A glutamate near the C-terminus of a YcfA-like protein from Bacillota sat at the meeting point of the heavy and light chains of a modelled antibody Fv. The structures and binding effects described here were all inferred by computation, and none was observed in an experiment.

Target sequence: MLLGKWDKLIRDILSENKNLRFDDLSKALIKMGYKEYQPKSGGSHYTYRKEKCMPITLPKQQPMNKAYIELVSNAVKQYLETEG

Starting Fv: VH: DVQLQESGPSLVKPSQTLSLTCSVTGDSIDSGFWSWIRKFPGNRLEYMGYVYYGGNTNYNPSLKSRISITRDTSKNQYYLDLNSVTTEDTATYYCANNSFEYWGQGTLVTVSA VL: DIVLTQSPATLSVTPGNSVSLSCRASQSVYIVLHWYQQKSHESPRLLIKYGDILNSGIPSRFSGSGSGTDFTLSINSVETEDFGMYFCQQTLRGRITFGGGTKLEIK

This is the structural model for those sequences.
């Protein structure tokens, strides 16, 4: 059994749990060192950027489309394999 | 459906550079990690390194002075160069994607005088 | 480097029985431990990722457990197609290493 909220979030993202919310994904990206950029022109998509990482764009939506969960899952894999 | 395939010479002489190509279909190599692994006689697997976003790399420290992994995103290919090979570099070489869910078929490279 | 020690080196089993294969790491790898099957003349096949996540398309008779330094691959009711080599791999912080393997063979 994993300890702590971070460990549970990591496992949920790696298993691509379909119940993940925008706030879960955003929190994970920020904790992994991505900077969040809000849409400035009234859009609904948030951009996450980190050096040596592909930028990730997430819409604030529920339910979260599986494709976005997959993008963040790949970011978690990169984090664990390079920094974690 | 992702497919990876290794190509290159099956025989290389000692002191030369071993050069292999991995051709990828069904996914873009622009993102994710793209790896090289080798299997020695006797079933020992060794991770060699990977290339990822922006052309950044991570190499096995034991190979760091001899290895180069590069990519060409326009061809959706990535490459292994291993310099100054010896007979101890004889192995089956595999390419694989970042989840290691998809592997190439492997290519046997023999290093022999 | 993180050494992965797999035991036993060889495991003989009669089809229908259940087995467990061990992988021990020389230091904690958190949950970043994966299991592969490799049959003769084939590429490795990913079975379990991140300790206990079953890879897509892998039969449910395969399961993984453990975290930190002690990991187990379990096969419930071994089938004839399961014989071959099994490798563990850790991928934590770019220090990717493989275990020496366990050969699963028919008794």
């Amino acid at each position: 059994m994993l300890l702590g909220k971070w460990d549970k979030l990591i496992r949920d993202i790696l298993s691509e749990n379909k119940n993940l919310r925008f706030d879960d994904l955003s929190k994970a990206l920020i904790k992994m060192g991505y900077k969040e950029y809000q849409p400035k022109s009234g859009g609904s998509h948030y951009t996450y950027r980190k050096e040596k990482c592909m930028p990730i764009t997430l819409p604030k939506q529920q339910p979260m489309n599986k494709a976005y969960i997959e993008l963040v899952s790949n970011a978690v894999k990169q984090y664990l394999e390079t920094e974690g | 459906d992702v497919q990876l395939q290794e190509s290159g010479p099956s025989l290389v002489k000692p002191s030369q550079t071993l050069s292999l190509t991995c051709s990828v279909t069904g996914d873009s190599i622009d993102s994710g990690f793209w790896s090289w692994i080798r299997k020695f006689p006797g079933n020992r697997l060794e991770y060699m390194g990977y290339v990822y976003y922006g052309g950044n790399t991570n190499y096995n420290p034991s190979l760091k002075s001899r290895i180069s992994i590069t990519r060409d995103t326009s061809k959706n290919q990535y490459y292994l160069d291993l310099n100054s090979v010896t007979t101890e570099d004889t192995a089956t070489y595999y390419c694989a994607n970042n989840s290691f869910e998809y592997w190439g078929q492997g290519t046997l490279v023999t290093v022999s005088a | 480097d993180i050494v992965l020690t797999q035991s036993p080196a060889t495991l003989s089993v009669t089809p229908g029985n259940s087995v467990s294969l061990s992988c021990r790491a020389s230091q904690s790898v958190y949950i970043v431990l994966h299991w592969y099957q490799q049959k003769s003349h084939e590429s490795p096949r990913l079975l379990i990722k991140y300790g206990d996540i079953l890879n897509s398309g892998i039969p449910s008779r395969f399961s993984g457990s453990g975290s930190g330094t002690d990991f187990t691959l379990s096969i419930n009711s071994v089938e004839t197609e399961d014989f071959g080599m099994y490798f563990c791999q850790q991928t934590l912080r770019g220090r990717i290493t493989f275990g020496g393997g366990t050969k699963l063979e028919i008794k």

Heavy- and light-chain residues carry the prefixes H: and L:, and target residues carry none. Numbering is sequential along each chain rather than by an antibody scheme.

The glutamate, E81, lay in a helix with K77, Q78, L80 and T82, and its backbone formed hydrogen bonds with H:Y50 and L:G94. On one side, the light chain covered helical residues D7, R11, L14 and S15. On the other, the heavy chain reached a loop containing K52, C53 and M54. Each mutant was built on the baseline, the best design up to that point, and compared with it.

H:D30→Y/L:I53→P changed a CDR-H1 aspartate that grazed M54 and a CDR-L2 isoleucine that packed against L14 and S15. The mutant scored below the baseline. The tyrosine settled against M54, but the proline made no stable contact, and the salt bridge between L:D52 and R11 disappeared. Proline may have distorted CDR-L2, although the two substitutions were not separated.

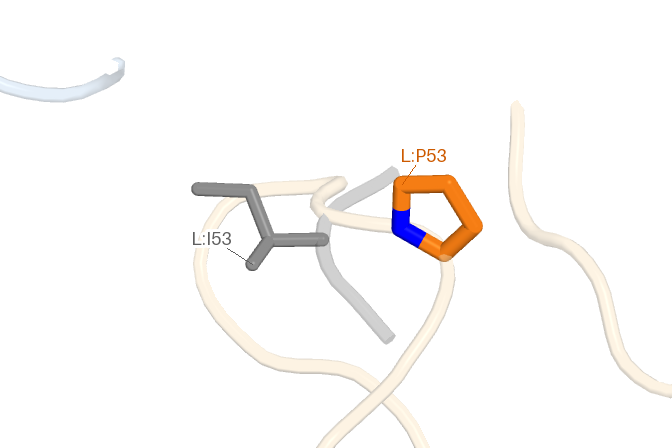
L:I53→P, with the old binder overlaid on the new pose; old side chains are gray, new ones orange and target residues blue, though none lies close enough to appear here. Each close-up shows one of several predicted models, with close polar atoms joined by dashes; the text counts only contacts that most of the models share.

H:Y53→E/H:N98→D replaced a CDR-H2 tyrosine lying against K52, C53 and M54, and a CDR-H3 asparagine that brushed E81. This pair came out far behind in the prediction. The complex could not be modelled with confidence, so no new contacts could be assigned. Removing a ring from the target loop and putting a negative charge near E81 were both plausible costs.

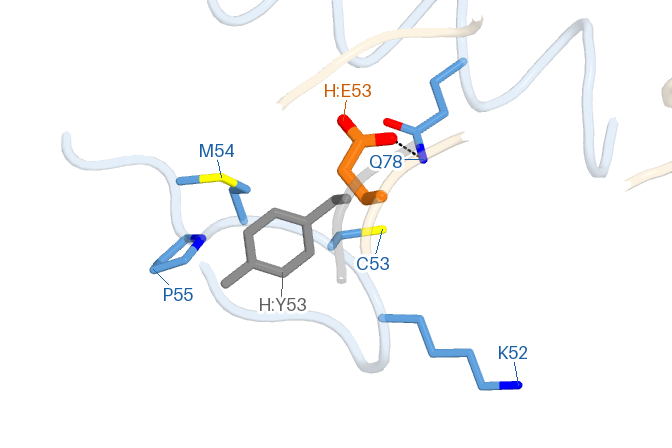
H:Y53→E with target residues K52, C53, M54, P55 and Q78.

In H:N56→Y, the outgoing CDR-H2 asparagine rested against K52. The prediction put the mutant about level with the baseline. Tyrosine also rested on K52, while H:Y50 lost its hydrogen bond to the E81 backbone. The larger side chain apparently found little extra surface to cover.

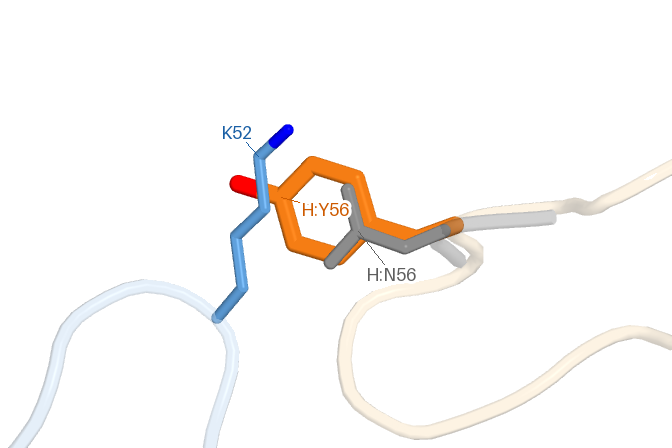
H:N56→Y beside target residue K52.

L:Y30→V/L:V32→P altered CDR-L1, where the tyrosine hydrogen-bonded to D7 and packed on D7 and L80, and the valine also leaned on L80. The result scored far below the baseline. The new valine only grazed D7 and the proline had no lasting contact, although L:I31 gained packing on I10. Uncovering the hydrophobic L80 and losing the bond to D7 probably contributed.

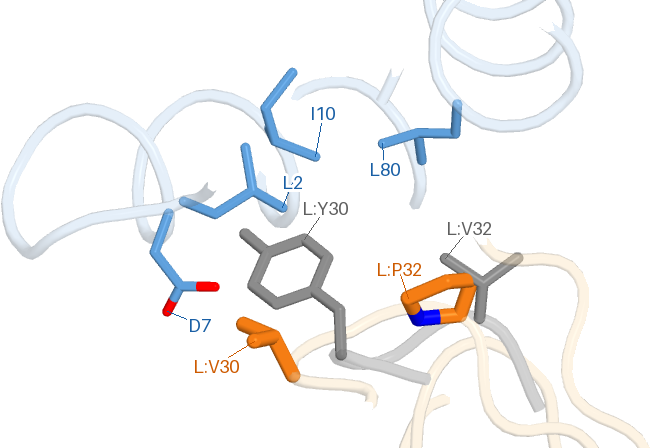
L:Y30→V/L:V32→P with target residues L2, D7, I10 and L80.

H:F33→L/L:L92→Y exchanged a CDR-H1 phenylalanine packed on Q78 and T82, and a CDR-L3 leucine in faint contact with L80 and G84. It came out ahead in the prediction and became the baseline. Leucine kept both of the phenylalanine's partners, and tyrosine packed against G84, the terminal residue. H:Y50 gained contact with T82, while L:I53 let go of S15. Better coverage of the target's tail may have helped, but this pair alone could not assign the credit.

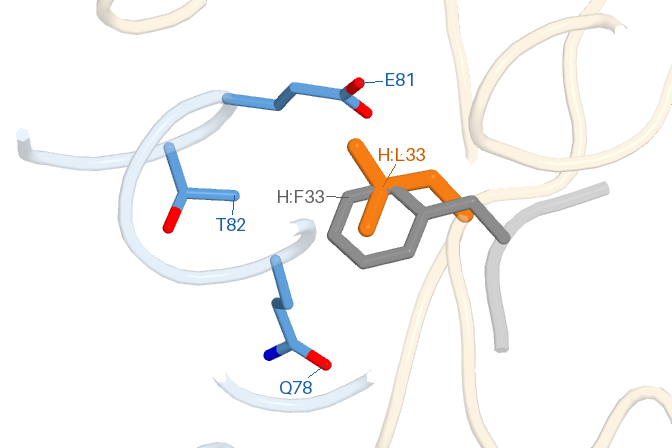
H:F33→L with target residues Q78, E81 and T82.

L:I31→Y/L:Y92→L enlarged a CDR-L1 residue that now only skimmed I10 and L14, and returned the tyrosine on G84 to leucine. The mutant fell far behind in the prediction. L:Y31 packed on R11 and L:Y50 gained a backbone hydrogen bond to that arginine, but L:L92 merely brushed L80. Both L:Y30 and L:V32 came off L80, and L:Y50 lost a hydrogen bond to E81. The light chain seemed to have traded its hold on the C-terminal helix for contact with R11.

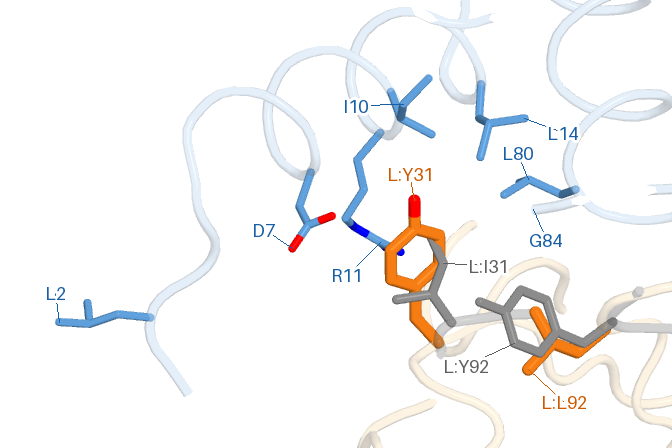
L:I31→Y/L:Y92→L with target residues L2, D7, I10, R11, L14, L80 and G84.

L:I31→Y alone replaced the same isoleucine beside I10 and L14. It scored below the baseline, though by less than the pair had. Contacts again gathered around R11, and L:Y92 gained a hydrogen bond to the G84 backbone. However, L:Y30 left L80, and L:Y50 and L:T91 lost hydrogen bonds to E81. The ring was probably too bulky here, and the milder drop suggested that tyrosine suited L:92 better than leucine.

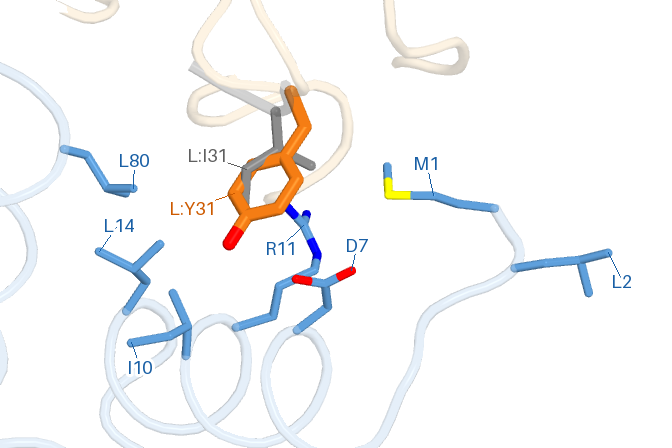
L:I31→Y with target residues M1, L2, D7, I10, R11, L14 and L80.

L:D52→A removed the CDR-L2 carboxylate that formed a salt bridge with R11. The mutant scored about the same as the baseline, which was retained. Alanine made no consistent contact, so the bridge appeared to be worth little. Charge pairs at the edge of an interface often barely repay the cost of shedding their water.

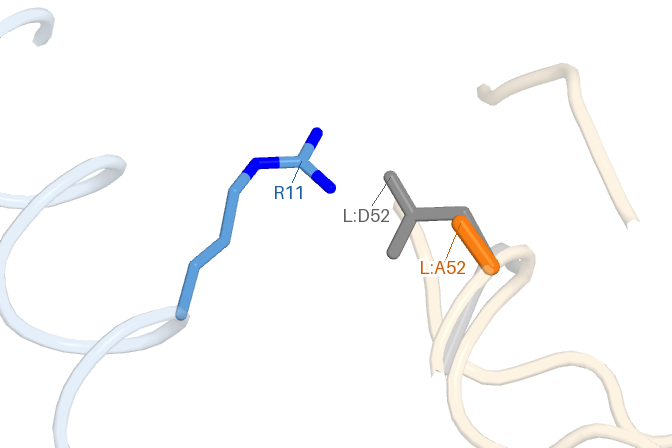
L:D52→A near target residue R11.

H:G32→F added a ring to CDR-H1 where glycine had scarcely reached Q78. This mutant scored above the baseline and replaced it. The phenylalanine packed against M54, L71, N74, A75 and Q78, spanning the target's loop and helix. H:Y52 gained contact with K52, H:Y53 reached P55, and H:N98 hydrogen-bonded to the N74 backbone. Hydrogen bonds from H:Y50, L:Y50 and L:T91 to E81 were lost, so filling this partly hydrophobic patch seemed to outweigh them.

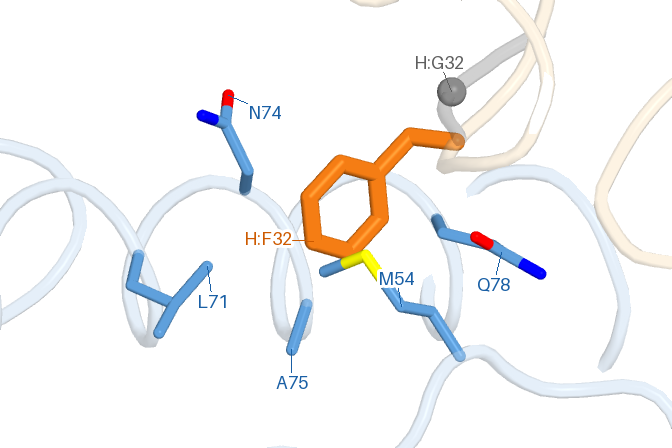
H:G32→F among target residues M54, L71, N74, A75 and Q78.

H:Y50→F/H:Y53→R changed two CDR-H2 tyrosines, the first lightly touching E81 and T82, the second lying across C53, M54 and P55. In the prediction, the pair came out behind. Phenylalanine packed on T82. Arginine covered K52, C53 and M54 and hydrogen-bonded to the C53 backbone, but no longer packed on P55, and L:Y92 lost its bond to G84. A flexible cation beside K52 may have been a poor stand-in for a flat ring.

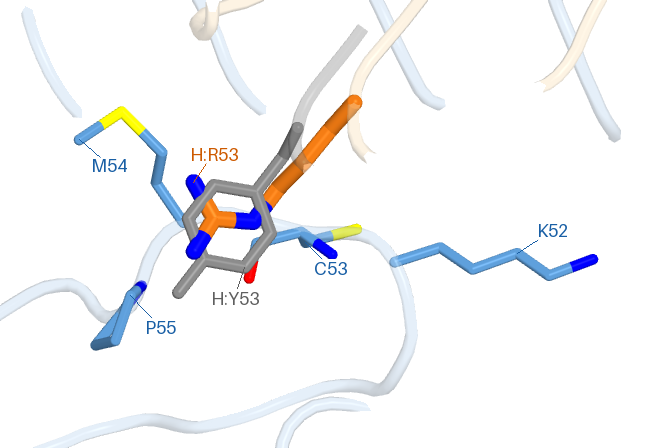
H:Y53→R with target residues K52, C53, M54 and P55.

H:S31→D/L:Y92→D put aspartates in place of a CDR-H1 serine that skimmed M54 and Q78, and the tyrosine that packed on G84 and bonded to its backbone. The mutant scored far below the baseline. H:D31 lay against M54, while L:D92 hardly reached L80 or G84. Also gone were the bonds from H:N98 to N74 and from L:R93 to G84, and the packing of L:Y30 on L80. Carboxylates were probably ill suited both to a methionine and to the target's acidic tail.

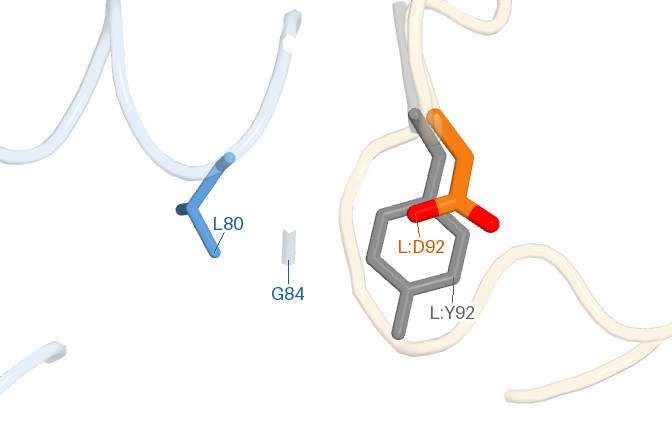
L:Y92→D with target residues L80 and G84.

L:I31→V/L:V32→G trimmed an isoleucine in light contact with I10, R11 and L14, along with the valine on L80. The prediction left this mutant far behind, and it yielded no reliable model of the complex. Glycine would have removed the side chain covering L80 and loosened CDR-L1, but that explanation could not be checked against contacts.

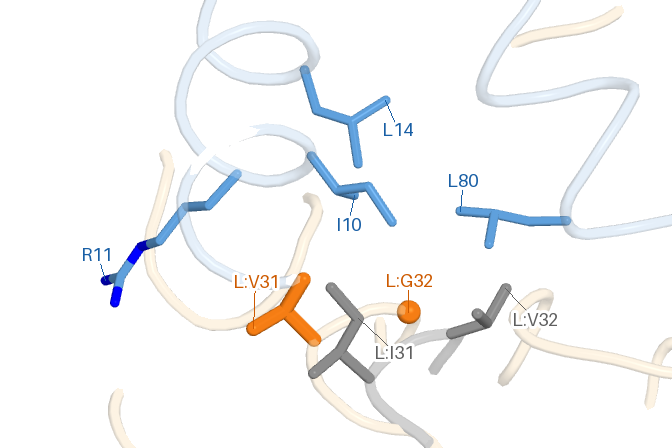
L:I31→V/L:V32→G with target residues I10, R11, L14 and L80.

L:G94→N/L:I96→N introduced two amides into CDR-L3. The glycine had formed a backbone-to-backbone hydrogen bond with E81, and the isoleucine had no regular partner on the target. The pair came out ahead in the prediction and was carried forward. L:N94 preserved the backbone bond, L:N96 added a hydrogen bond to E81, and L:R93 gained one to the E83 backbone. A polar partner for the glutamate was a likely benefit, though neither substitution was tried alone.

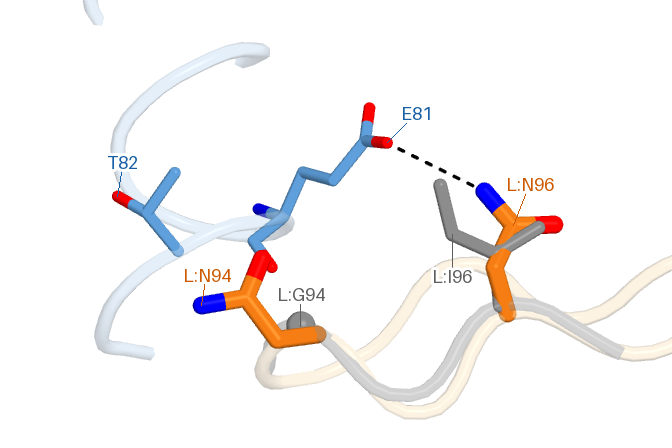
L:G94→N/L:I96→N with target residues E81 and T82.

H:Y53→L swapped the ring on C53, M54 and P55 for a branched aliphatic side chain. The mutant scored below the baseline. Leucine packed on K52 and C53 but gave up M54 and P55, while L:R93 gained contact with E83. Hydrophobicity alone seemed insufficient, and the loop apparently called for the reach and broad face of tyrosine.

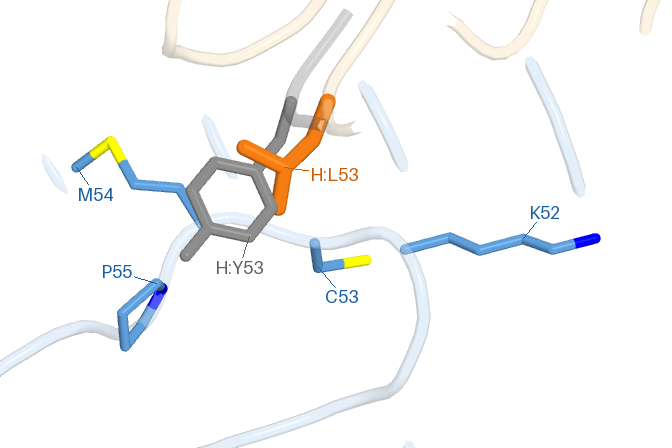
H:Y53→L with target residues K52, C53, M54 and P55.

H:F32→R/L:Y30→F replaced the ring set among M54, L71, N74, A75 and Q78, and removed the hydroxyl of the tyrosine that bonded to D7. It came out behind in the prediction. Arginine only brushed N74, and L:F30 kept the packing on D7 and L80 without the hydrogen bond. H:L33 lost E81 and T82, H:Y52 moved from K52 to Q78, and H:E101 formed a salt bridge with K77. The vacated hydrophobic patch was a likely cost, with the hydroxyl's share unknown.

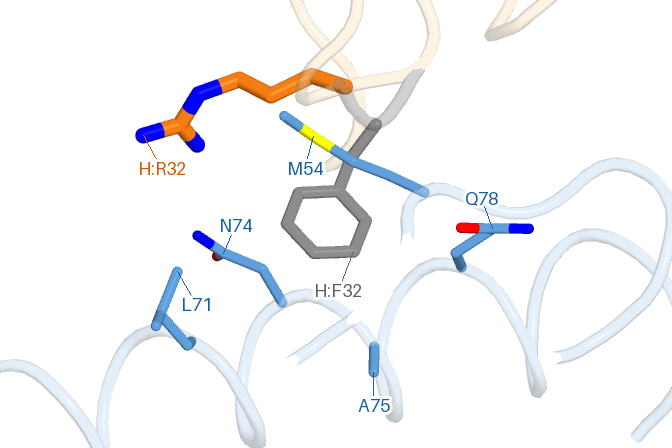
H:F32→R with target residues M54, L71, N74, A75 and Q78.

In H:N98→Y, the original CDR-H3 asparagine hydrogen-bonded to the N74 backbone. The mutant scored roughly level with the baseline and was not kept. Tyrosine packed on N74 instead, and H:S99 lost contact with K77. The new packing seemed to offset what was given up.

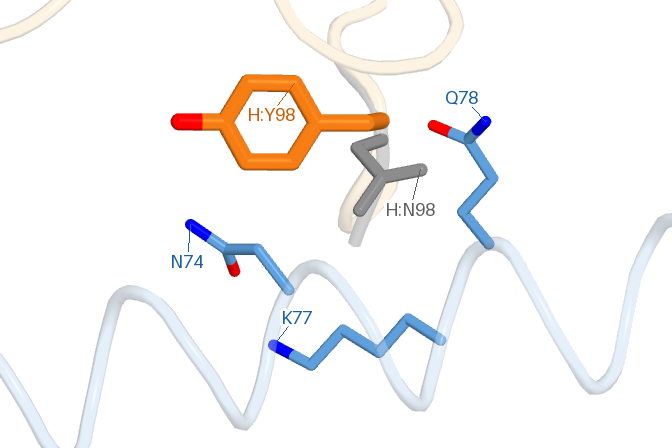
H:N98→Y with target residues N74, K77 and Q78.

H:Y52→D/L:Y50→R put charges in place of a CDR-H2 tyrosine on K52 and a CDR-L2 tyrosine spanning L14, K77 and L80. This mutant scored far below the baseline. The aspartate found no stable partner, and the arginine lay against K77, bringing like charges together. The Fv shifted on the target: CDR-L1 gained contacts with I10, L14 and K77, while H:F32 lost M54, L71 and N74. Repulsion and the loss of two rings may both have driven the move.

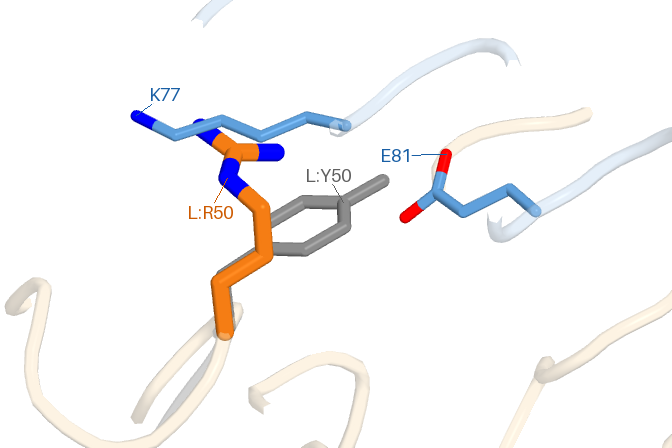
L:Y50→R near target residues K77 and E81, with the old binder overlaid on the new pose.

H:Y53→R/L:Y30→G took away the tyrosine on C53, M54 and P55 and the one engaging D7 and L80. The prediction placed it far behind. Arginine just skimmed M54 and Q78, glycine made no steady contact, and H:F32 came away from M54, L71 and A75. New hydrogen bonds from H:Y52 to Q78 and from L:Y50 and L:T91 to E81 did not compensate, probably because both flanks of the interface had lost packing.

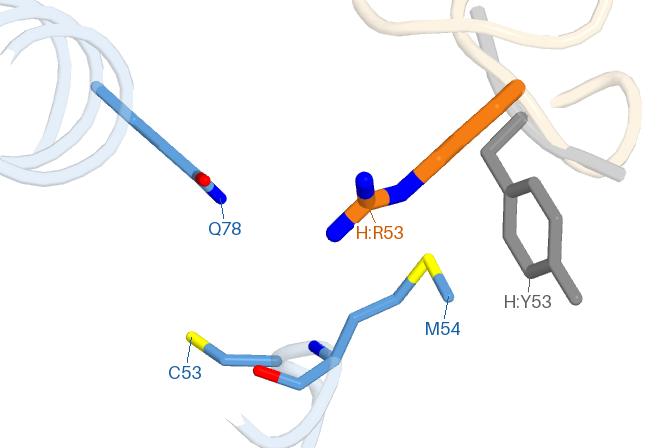
H:Y53→R near target residues C53, M54 and Q78, with the old binder overlaid on the new pose.

The best design overall carried H:G32→F/H:F33→L/L:L92→Y/L:G94→N/L:I96→N. It scored far above the starting Fv in predicted binding, and its interface was modelled with confidence.

Final Fv: VH: DVQLQESGPSLVKPSQTLSLTCSVTGDSIDSFLWSWIRKFPGNRLEYMGYVYYGGNTNYNPSLKSRISITRDTSKNQYYLDLNSVTTEDTATYYCANNSFEYWGQGTLVTVSA VL: DIVLTQSPATLSVTPGNSVSLSCRASQSVYIVLHWYQQKSHESPRLLIKYGDILNSGIPSRFSGSGSGTDFTLSINSVETEDFGMYFCQQTYRNRNTFGGGTKLEIK

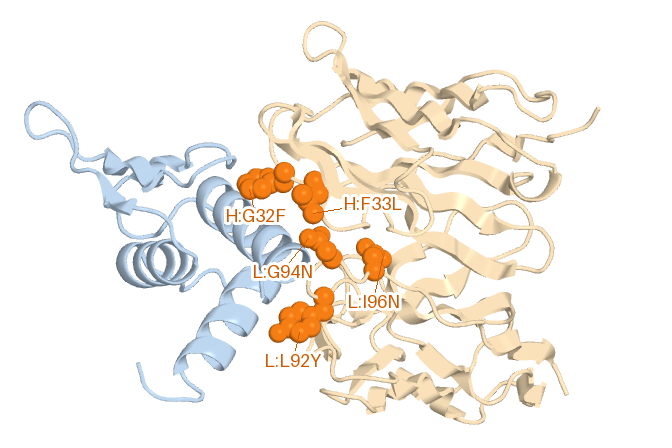
The final complex, with the target in pale blue, the binder in pale orange and side chains that differ from the start as orange spheres.

The predictions favored a binder with polar groups around E81 and broad packing on either side. The clearest single gain was phenylalanine at H:32, against M54, L71 and A75. Tyrosine was preferred at H:53 over the C53–P55 loop and at L:92 against G84. Designs that kept L80 covered by L:Y30, L:V32 and L:Y50 also fared better, though those residues were changed only in pairs. E81 was served by the CDR-L3 backbone, L:N96 and framework H:Y47, with H:L33 packed alongside. Extra hydrogen bonds to it did not rescue mutants that had lost packing.

The salt bridge to R11 was dispensable, and tyrosine at H:56 or H:98 made little difference. The predictions argued against a bulky ring at L:31 and against stripping the rings from H:32 or H:53. On the weaker evidence of paired substitutions, they also disfavored proline or glycine in the contacting parts of CDR-L1 and CDR-L2, acids near the target's acidic tail, and further positive charge beside K77, which already lay close to L:K49.